A binder at this site on 2-amino-4-hydroxy-6-hydroxymethyldihydropteridine pyrophosphokinase faced a mixed chemical problem. Acidic and basic side chains lay close together among aromatic ones, many on loops, so covering the hydrophobic surface also meant accommodating charges of both signs.

The target sequence was: MTRVYVSIGSNIEPDYHVRAAVRALRERFGELVVSPVYRNPAVGFDGNDFYNLAVGFDTDLEPEALADWFRELEAKYGRRRGEGKFAARTLDLDLLTWDQAVIDRPGLRLPRDEILRYAFVLKPLADIAGDEHHPELHRSYRDLWADFQGEHEGMTRLELTP

The starting antibody Fv was: VH: QVQLQQSGAELVKPGASVKISCKASGVTDTLNYFNWVKQRPGKGLEWIGQIGLNFGYPNYNGKFKGKATLTADKSSSTAYMQLSSLSSEDSAVYFCAREFAVGMIPPMLYWGQGTSVTVSS VL: DIQMTQTTSSLSASLGDRVTISCRASQDVDGYLNWYQQKPDGTVKLLIYYADFLQSGVPSRFSGSGSGTDYSLTISNLEQEDIATYFCQQYTMGRSTFGGGTKLEIK

Predicted complex (target, then binder):
Amino acid sequence: MTRVYVSIGSNIEPDYHVRAAVRALRERFGELVVSPVYRNPAVGFDGNDFYNLAVGFDTDLEPEALADWFRELEAKYGRRRGEGKFAARTLDLDLLTWDQAVIDRPGLRLPRDEILRYAFVLKPLADIAGDEHHPELHRSYRDLWADFQGEHEGMTRLELTP
Amino acid sequence: QVQLQQSGAELVKPGASVKISCKASGVTDTLNYFNWVKQRPGKGLEWIGQIGLNFGYPNYNGKFKGKATLTADKSSSTAYMQLSSLSSEDSAVYFCAREFAVGMIPPMLYWGQGTSVTVSS
Amino acid sequence: DIQMTQTTSSLSASLGDRVTISCRASQDVDGYLNWYQQKPDGTVKLLIYYADFLQSGVPSRFSGSGSGTDYSLTISNLEQEDIATYFCQQYTMGRSTFGGGTKLEIK
């Protein structure tokens, strides 16, 4: 069993899609640790607000098998008739970490860069894994969030419990 | 509005090193990375790597590992690129570009004016 | 490493024409593909992000399309200011790759 953390995002019917994703993960992998859900406005691009969260669970699956399962789940929700091209991407799941592994091979990079790049990835991860360390920087996610300097004032915590 | 100001042109000898800078000013977003892009005369754009200001965490194109070293100074909103062991193949214009993204796509929205590096004996 | 191929390195067309510039990835990039314009003076700007979203301030005669490995930039009703080189770019797993560029000239 390996502890993994996953980022979930949606900007098309995000309440519905976030709930659907968490339900699917719970049915497949059992007990989850689920972060608060955050609303994140589109800045600098035309687009709807995103809902973002992180989920943690234990699994025997290898990273590639997890990625395949995530792609199948995304496809189930991403090809709705009558929606725009952006709406075809209604749900995104990304494997952020696989225990303390540092992996850099074709099609797989762990830990994911997005952890250090985006408030909407780092904050939810810090909420549920605050005492755990980034595999390369060797700093806790709580400390990384405390040092995250950048505009994230548009990001708000929602009262959504998926 | 974001502006990127790069350091001036460099004329250097083979085997030397050079460090060029890119300073962000104006109303800046804090969610983005600085990218470095090489363009040899008459050639296309080639991505070198990127670095974020928050933690100084660089990613490199494998071709440029050992050639380029990316650093950042958070307090001055400045990214740096050092090029080492210069040869004629390193003669190029080097752009810095800043990402601006919410969501899943980090396109390079803001571009600096470019820094010309000429390696000659 | 993902390779980005623009097989047409240069293209000539008349004012008012509709042109299409192609870009092919060596593997599926899932729409994480952007288009850039480089003017003759060297300045670069973003035109299209995420395959088909038009960047703010870019004329509506520019459009993007494609999925998987095959992407296109279309310019309808060509204007003199469209003389430039056009690059596709993908981003995957913290790495970017540019296509070789397509130089557009107006005859």
């Amino acid at each position: 069993m390996t502890r993994v953390y996953v980022s979930i995002g949606s900007n098309i019917e995000p309440d519905y899609h976030v709930r659907a994703a968490v339900r699917a993960l719970r049915e497949r992998f059992g007990e989850l640790v689920v972060s608060p859900v955050y609303r994140n406005p589109a800045v600098g691009f035309d687009g709807n607000d995103f809902y973002n969260l992180a989920v943690g669970f234990d699994t025997d699956l290898e990273p590639e098998a997890l990625a395949d399962w995530f792609r199948e789940l995304e496809a189930k929700y991403g090809r709705r008739r009558g929606e725009g091209k952006f709406a075809a991407r209604t749900l995104d799941l990304d494997l952020l970490t696989w225990d303390q592994a540092v992996i850099d091979r074709p099609g797989l990079r762990l830990p994911r860069d997005e952890i250090l790049r985006y408030a909407f990835v780092l904050k939810p991860l810090a909420d549920i894994a605050g005492d755990e360390h980034h595999p390369e920087l060797h700093r806790s996610y709580r400390d990384l969030w405390a040092d995250f300097q950048g505009e994230h004032e548009g990001m708000t915590r929602l009262e959504l419990t998926p | 509005q974001v502006q990127l100001q790069q350091s001036g042109a460099e004329l250097v000898k083979p085997g030397a090193s050079v460090k060029i800078s890119c300073k962000a000013s104006g109303v800046t977003d804090t969610l983005n990375y600085f990218n470095w892009v090489k363009q040899r005369p008459g050639k296309g754009l080639e991505w070198i790597g990127q670095i974020g200001l928050n933690f100084g965490y660089p990613n490199y194109n494998g071709k440029f590992k050992g050639k380029a070293t990316l650093t950042a100074d958070k307090s001055s909103s400045t990214a740096y690129m050092q090029l080492s062991s210069l040869s004629s193949e390193d003669s190029a214009v080097y752009f810095c570009a800043r990402e601006f993204a919410v969501g899943m796509i980090p396109p390079m929205l803001y571009w600096g004016q470019g820094t010309s590096v000429t390696v000659s004996s | 490493d993902i390779q980005m191929t623009q097989t047409t390195s240069s293209l000539s067309a008349s004012l008012g024409d509709r042109v299409t510039i192609s870009c092919r990835a060596s593997q599926d990039v899932d729409g994480y593909l952007n288009w850039y314009q480089q003017k003759p003076d060297g300045t670069v700007k973003l035109l299209i992000y995420y395959a088909d979203f038009l960047q703010s301030g870019v004329p509506s005669r520019f459009s993007g399309s494609g999925s998987g490995t095959d992407y296109s930039l279309t310019i309808s009703n060509l204007e003199q200011e469209d003389i430039a080189t056009y690059f596709c770019q993908q981003y995957t797993m913290g790495r970017s790759t540019f296509g070789g560029g397509t130089k557009l000239e107006i005859k």

All structures and outcomes were computed predictions, not measurements. Residues are numbered sequentially along each chain; those of the binder are marked heavy or light, and unmarked ones belong to the target.

The first trial changed heavy tyrosine 33 to tryptophan and light methionine 93 to leucine. The tyrosine had rested against Arg117, and the methionine against Gly107, Leu108 and Arg112. Introducing the pair increased predicted affinity, and this design became the running best. The tryptophan stayed on Arg117, the leucine exchanged Leu108 for Arg109, heavy Tyr57 reached Leu137, and light Tyr91 gained a hydrogen bond to Asp113. A broader ring may have suited the arginine's flat cation, but neither change was tested alone.

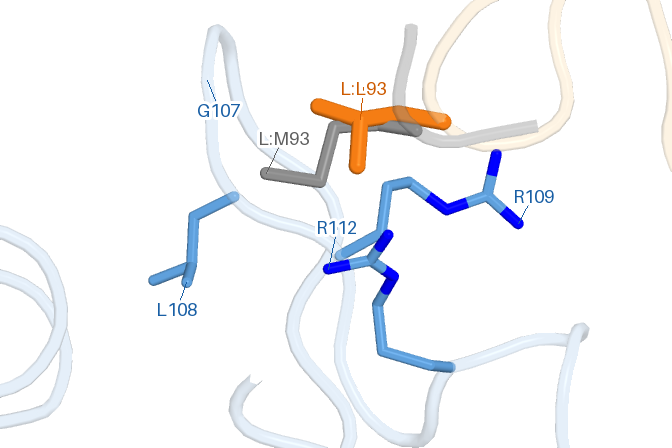
Light methionine 93 to leucine near Gly107, Leu108, Arg109 and Arg112, with the old side chain gray, the new one orange and target residues blue. Here and below, any dashes link polar atoms that lie close in one sampled model; a bond that most other predictions lack is treated as absent in the text.

The second trial changed heavy glycine 103 to tyrosine in CDR-H3, where the backbone had hydrogen-bonded to Tyr118. Carrying the tyrosine, the binder was predicted to bind better, and the change was kept. The new ring lay against Phe45, Phe50 and Phe120, and the residue hydrogen-bonded to Asn52. Tyrosine probably suited this pocket by offering both an aromatic face and a polar tip where there had been no side chain.

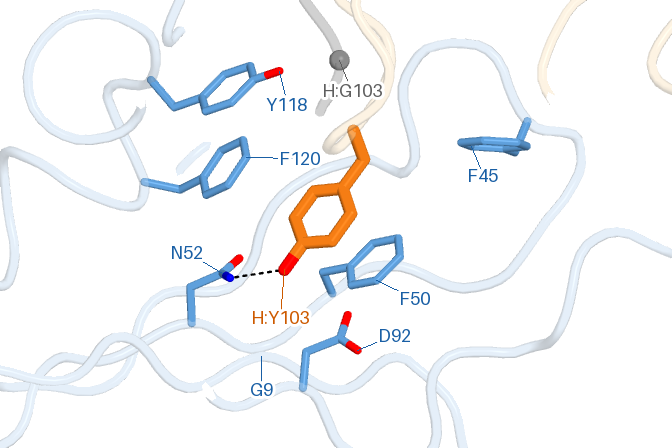
Heavy glycine 103 to tyrosine among Phe45, Phe50, Asn52, Tyr118 and Phe120.

The third trial changed light tyrosine 91 to asparagine and light glycine 94 to methionine in CDR-L3. The tyrosine had hydrogen-bonded to Asp113 and Arg117, while the glycine grazed Arg109 and Asp113. With both in place, the modelled binder fell far short of the running best. The asparagine found no stable partner, the methionine pressed against Asp113, Glu114 and Arg117, and the binder shifted, losing heavy-chain contacts with Arg109, Glu114 and Arg117. Lost hydrogen bonds, added bulk or both could have been responsible.

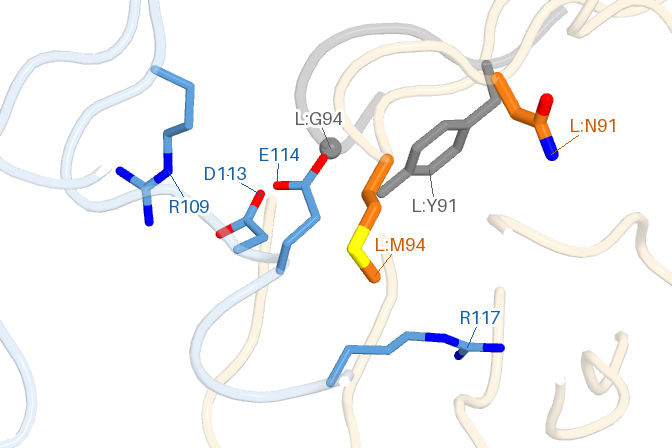
Light tyrosine 91 to asparagine and light glycine 94 to methionine beside Arg109, Asp113, Glu114 and Arg117.

The fourth trial changed heavy threonine 30 to isoleucine, at a CDR-H1 position touching Glu151. Introducing it left predicted affinity about the same, and it was not kept. The isoleucine met Gln149 instead, Phe86 traded light Phe53 for heavy Tyr103, and light Asp30 gained a hydrogen bond to the Gly82 backbone. These exchanges apparently balanced out.

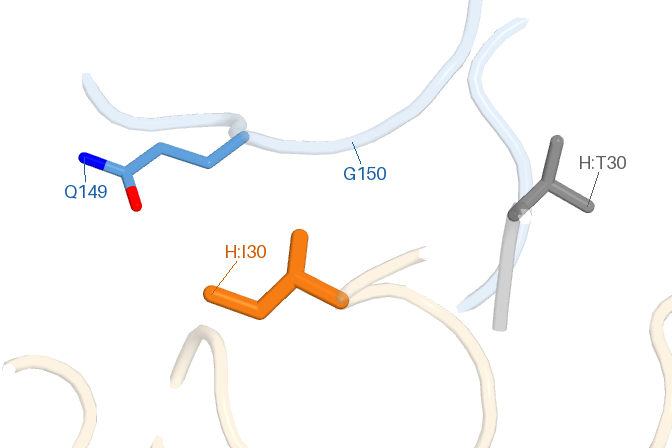
Heavy threonine 30 to isoleucine near Gln149 and Gly150, with the old binder laid onto the new pose.

The fifth trial changed heavy methionine 104 to lysine in CDR-H3. The methionine had lain against Glu114 and Tyr118. Carrying lysine, the binder was expected to bind worse than the running best. The lysine formed salt bridges with Asp92 and Asp94 and a backbone hydrogen bond to Tyr118, but the earlier packing disappeared and light Tyr50 left Phe45. The ion pairs perhaps failed to repay that loss and the cost of stripping water from the charges.

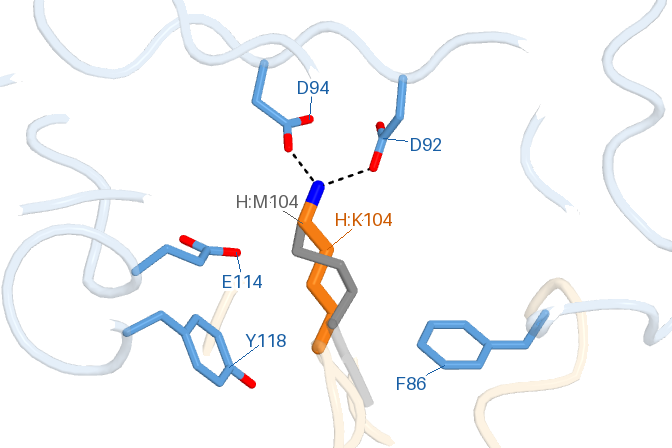
Heavy methionine 104 to lysine with Asp92, Asp94, Glu114 and Tyr118.

The sixth trial changed light glycine 94 to glutamine, at the position that skimmed Arg109 and Asp113. With glutamine in place, the binder greatly underperformed the running best in prediction. The new residue touched Asp113 and hydrogen-bonded to Glu114 and Arg117, yet light Tyr91 lost its bond to Asp113, light Asp30 its salt bridge to Arg79, and light Tyr50 its contact with Phe45. Together with the methionine variant, this suggested little room for a long side chain, polar or not.

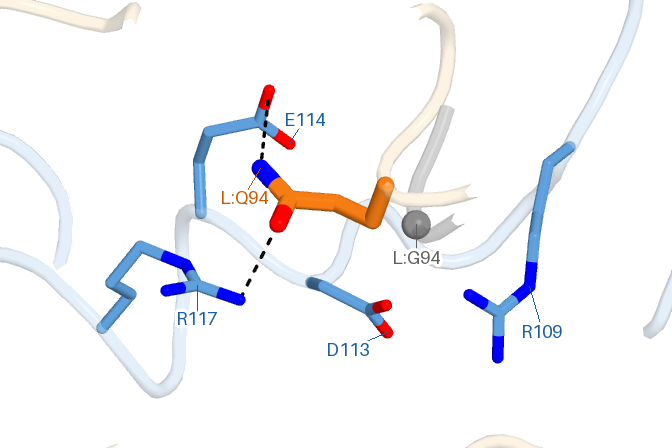
Light glycine 94 to glutamine beside Arg109, Asp113, Glu114 and Arg117.

The seventh trial changed light arginine 95 to leucine. This CDR-L3 arginine had paired with Asp104 while lying near the like charge of Arg109. Introducing leucine sharply decreased predicted affinity. No reliable pose emerged, which suggested that the salt bridge was worth more than any relief from repulsion.

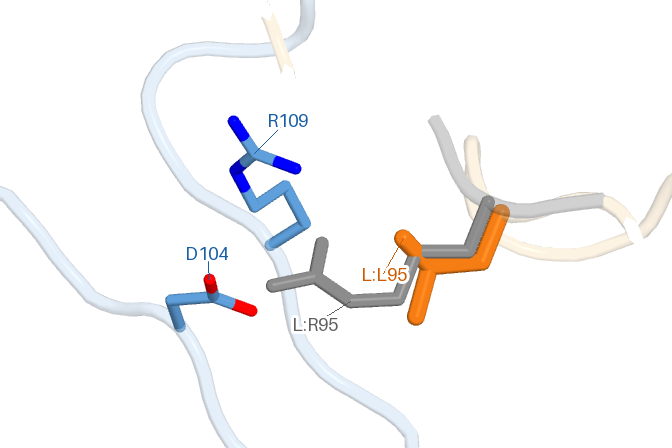
Light arginine 95 to leucine near Asp104 and Arg109, with the variant laid onto the earlier pose.

The eighth trial changed heavy threonine 30 to alanine and heavy methionine 104 to glutamine. The threonine had touched Glu151, and the methionine Glu114 and Tyr118. Carrying both, the binder was predicted to bind far worse than the running best. The alanine only brushed Gly150, the glutamine hydrogen-bonded to Asp92, and light Tyr32 and light Phe53 lost Arg89 and Phe86, respectively. Loss of the methionine's packing was again a plausible cause, although the alanine may have contributed.

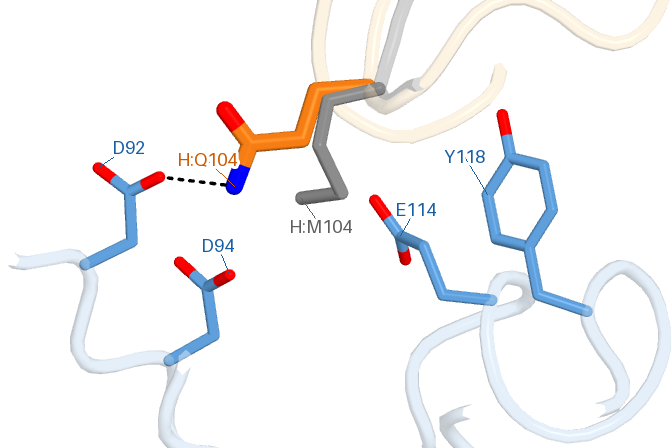
Heavy methionine 104 to glutamine with Asp92, Asp94, Glu114 and Tyr118.

The ninth trial changed heavy tyrosine 57 to phenylalanine and heavy asparagine 59 to leucine in CDR-H2. The tyrosine had contacted Asp113, Leu116 and Leu137 and hydrogen-bonded to Glu136; the asparagine had hydrogen-bonded to Arg109 and Asp113. With these in place, the modelled binder trailed the running best by a wide margin. It could not be placed with confidence, possibly because both changes removed polar groups that had served charged partners.

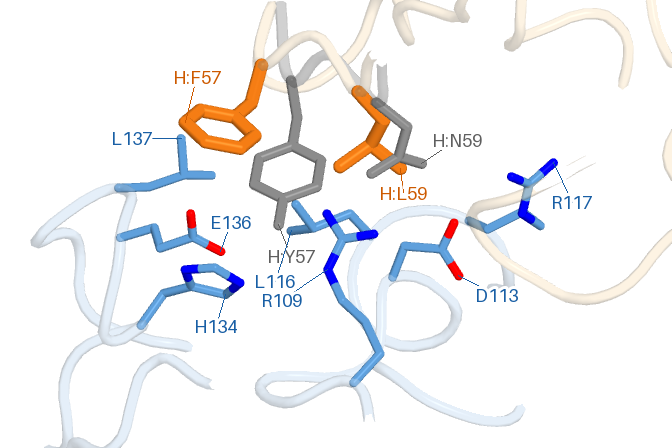
Heavy tyrosine 57 to phenylalanine and heavy asparagine 59 to leucine, laid onto the earlier pose near Arg109, Asp113, Leu116 and Glu136.

The tenth trial changed heavy glutamate 99 to tyrosine, at a CDR-H3 position salt-bridged to Arg117. Introducing it greatly decreased computed affinity. The binding geometry became uncertain, and the likely explanation was that a bulky, neutral ring could not replace the carboxylate as the arginine's partner.

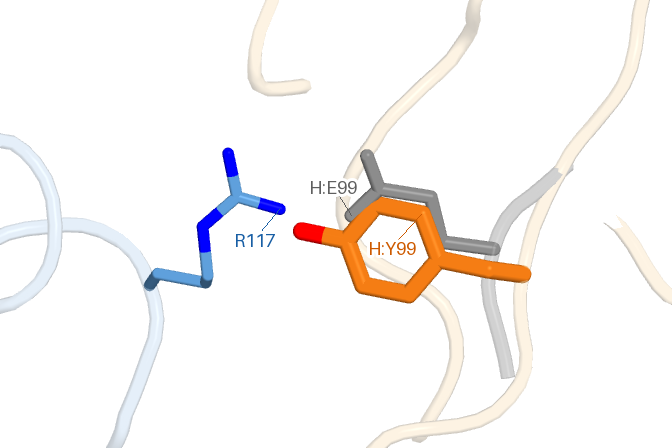
Heavy glutamate 99 to tyrosine beside Arg117, with the variant laid onto the earlier pose.

The eleventh trial changed heavy alanine 101 to histidine in the same loop. The alanine had made only glancing contact with Val43 and Gly44. Carrying histidine, the binder was expected to bind much worse than the running best. The ring settled against Tyr118, and light Leu93 lost Arg109. These modest differences did not explain so large a decline.

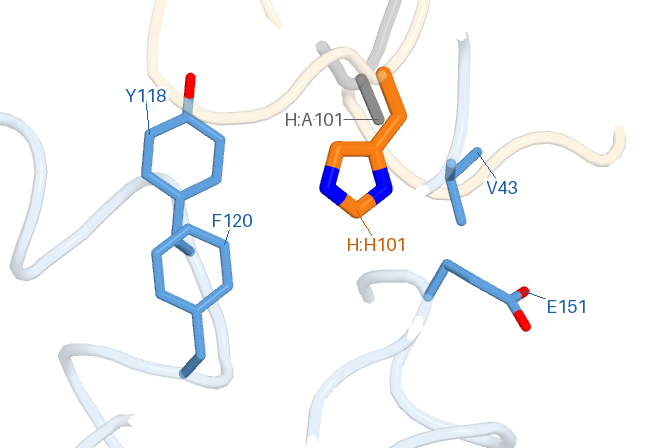
Heavy alanine 101 to histidine with Val43, Tyr118, Phe120 and Glu151.

The twelfth trial changed heavy glutamine 50 to glutamate in CDR-H2 and light tyrosine 49 to tryptophan in the framework. The glutamine had hydrogen-bonded to Arg117; the tyrosine had rested on Gly44 and bonded to its backbone. With both in place, the binder markedly underperformed the running best in prediction. The glutamate formed a salt bridge with Arg117 but sat near Asp113. The tryptophan covered Gly44 and Phe45 without the hydrogen bond, and light Tyr50 lost Phe45. Repulsion between the acids or disruption around Gly44 may have outweighed the new ion pair.

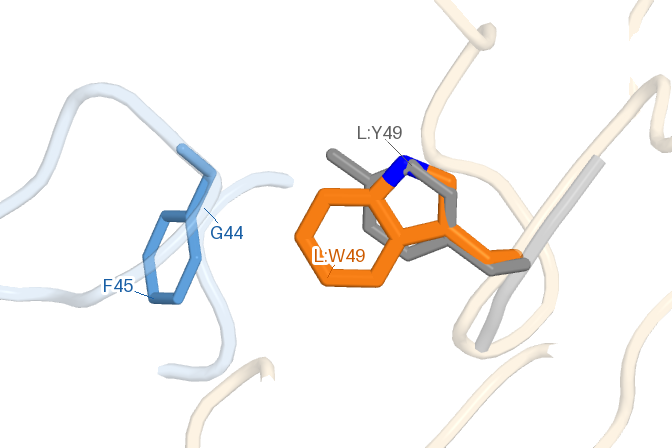
Light tyrosine 49 to tryptophan beside Gly44 and Phe45.

The thirteenth trial changed heavy aspartate 29 to phenylalanine in CDR-H1 and heavy valine 102 to isoleucine in CDR-H3. The aspartate had scarcely reached Glu151, whereas the valine leaned on Phe45. Introducing the pair decreased predicted affinity. The phenylalanine merely grazed Gln149, the isoleucine lay on Gly44, and light Tyr50 left Phe45. Poorer coverage of Phe45, or a hydrophobic ring with little to bury it, could have accounted for this.

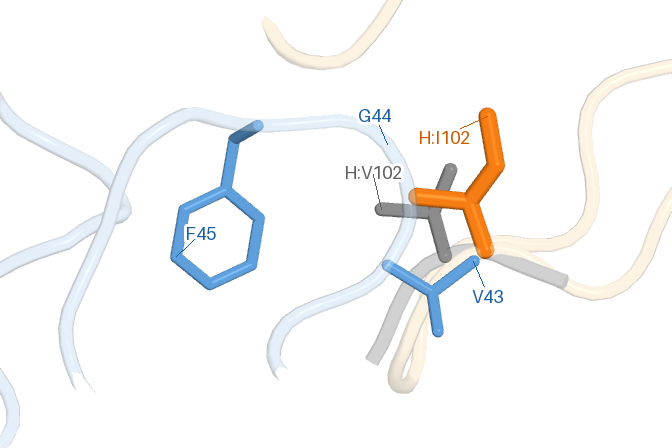
Heavy valine 102 to isoleucine along Val43, Gly44 and Phe45.

The fourteenth trial changed light aspartate 52 to leucine in CDR-L2 and light arginine 95 to tyrosine. In the running best, the aspartate lay at the edge of contact with Lys85, and the arginine paired with Asp104 near Arg109. Carrying both, the binder was predicted to bind far worse. It had no dependable pose, as with the earlier replacement of this arginine, so the missing salt bridge was a reasonable but unproven cause.

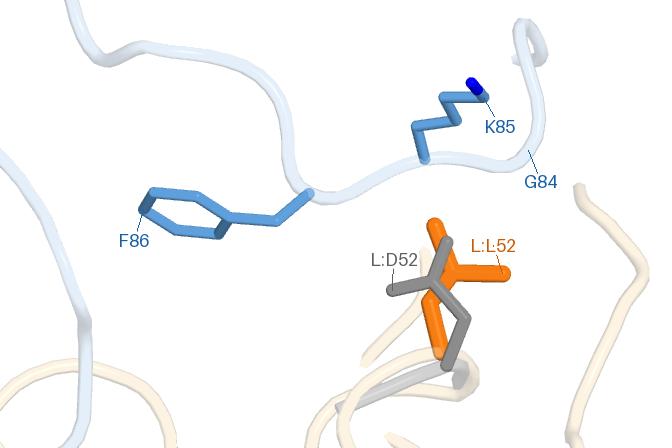
Light aspartate 52 to leucine near Gly84, Lys85 and Phe86, with the variant laid onto the earlier pose.

The fifteenth trial changed heavy tryptophan 33 to glutamine and heavy valine 102 to leucine. The tryptophan had covered Asp113, Leu116 and Arg117, and the valine had touched Phe45. With these in place, the modelled binder fell far below the running best. Its position on the target was unresolved. Removing the broad ring may have been costly, but its effect could not be separated from that of the leucine.

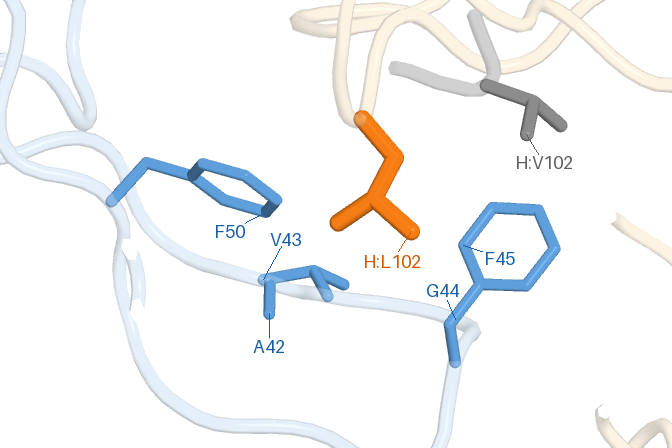
Heavy valine 102 to leucine with Val43, Gly44, Phe45 and Phe50.

The sixteenth trial changed light aspartate 52 to phenylalanine, at the marginal contact with Lys85. Introducing it left predicted affinity essentially unchanged, and the running best stood. The ring lay against Lys85, while heavy Val102 and light Tyr50 both lost Phe45. The negative charge here therefore seemed dispensable.

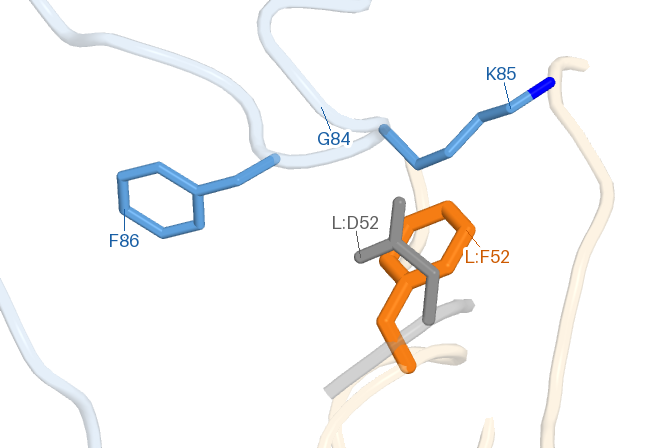
Light aspartate 52 to phenylalanine beside Gly84, Lys85 and Phe86.

The seventeenth trial changed heavy leucine 31 to asparagine in CDR-H1. The leucine had contacted Phe148 at the start, but in the running best only skirted Arg117 and Tyr118. Carrying asparagine, the binder was predicted to bind better, and the change was kept. The asparagine itself hardly met Arg117, but heavy Asn54 gained a hydrogen bond to the Asp147 backbone and light Arg95 no longer lay close to Arg109, although light Tyr50 lost Phe45. The benefit was probably indirect.

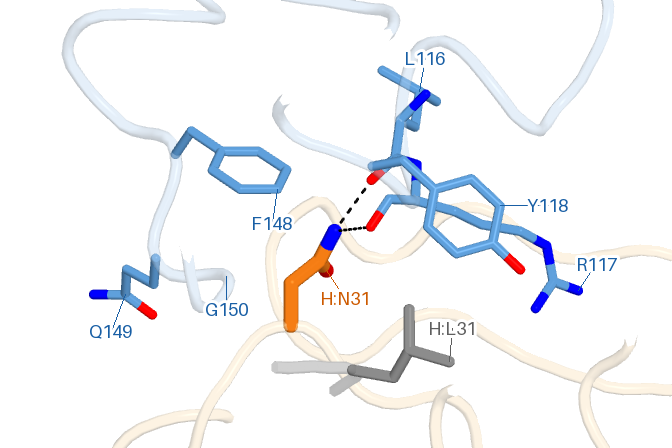
Heavy leucine 31 to asparagine near Arg117, Tyr118, Phe148 and Gln149.

That design was the best overall, and was predicted to bind far better than the starting antibody. It combined heavy leucine 31 to asparagine, heavy tyrosine 33 to tryptophan, heavy glycine 103 to tyrosine and light methionine 93 to leucine in a confidently modelled interface.

Its sequence was: VH: QVQLQQSGAELVKPGASVKISCKASGVTDTNNWFNWVKQRPGKGLEWIGQIGLNFGYPNYNGKFKGKATLTADKSSSTAYMQLSSLSSEDSAVYFCAREFAVYMIPPMLYWGQGTSVTVSS VL: DIQMTQTTSSLSASLGDRVTISCRASQDVDGYLNWYQQKPDGTVKLLIYYADFLQSGVPSRFSGSGSGTDYSLTISNLEQEDIATYFCQQYTLGRSTFGGGTKLEIK

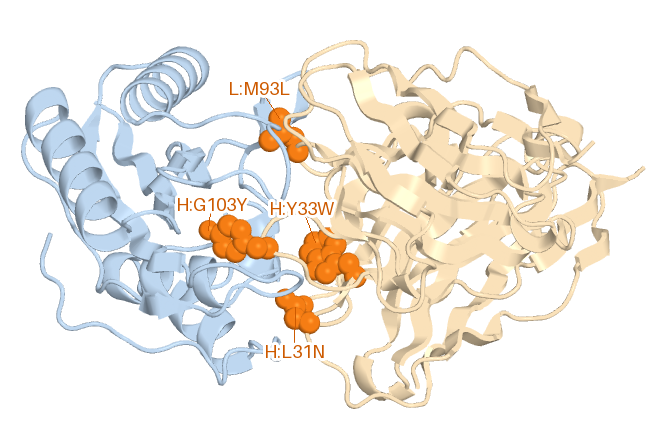
The whole final complex, with the target pale blue, the binder pale orange and side chains that differ from the start as orange spheres.

The predictions favored a binder that surrounded Arg117 with an acid at heavy 99, a broad ring at heavy 33, and neutral hydrogen-bonding groups at heavy 50 and light 91. They favored tyrosine at heavy 103 for the aromatic pocket around Asn52, with methionine beside it at heavy 104, and arginine at light 95 opposite Asp104. Polar groups at heavy 57 and 59, tested only together, also appeared useful, and asparagine was preferred to leucine at heavy 31. Heavy Phe55 against Leu116, Leu137 and Leu144, and light Asp30 among Arg79, Arg81 and Arg89, also carried the modelled interface, but were never varied.

The predictions disfavored bulk at light 94 or heavy 101, lysine and possibly glutamine at heavy 104, and removal of the charges facing Arg117 and Asp104. Heavy 30 and light 52 each tolerated a hydrophobic replacement without benefit. New hydrogen bonds and salt bridges were often not enough when they came at the expense of established contacts.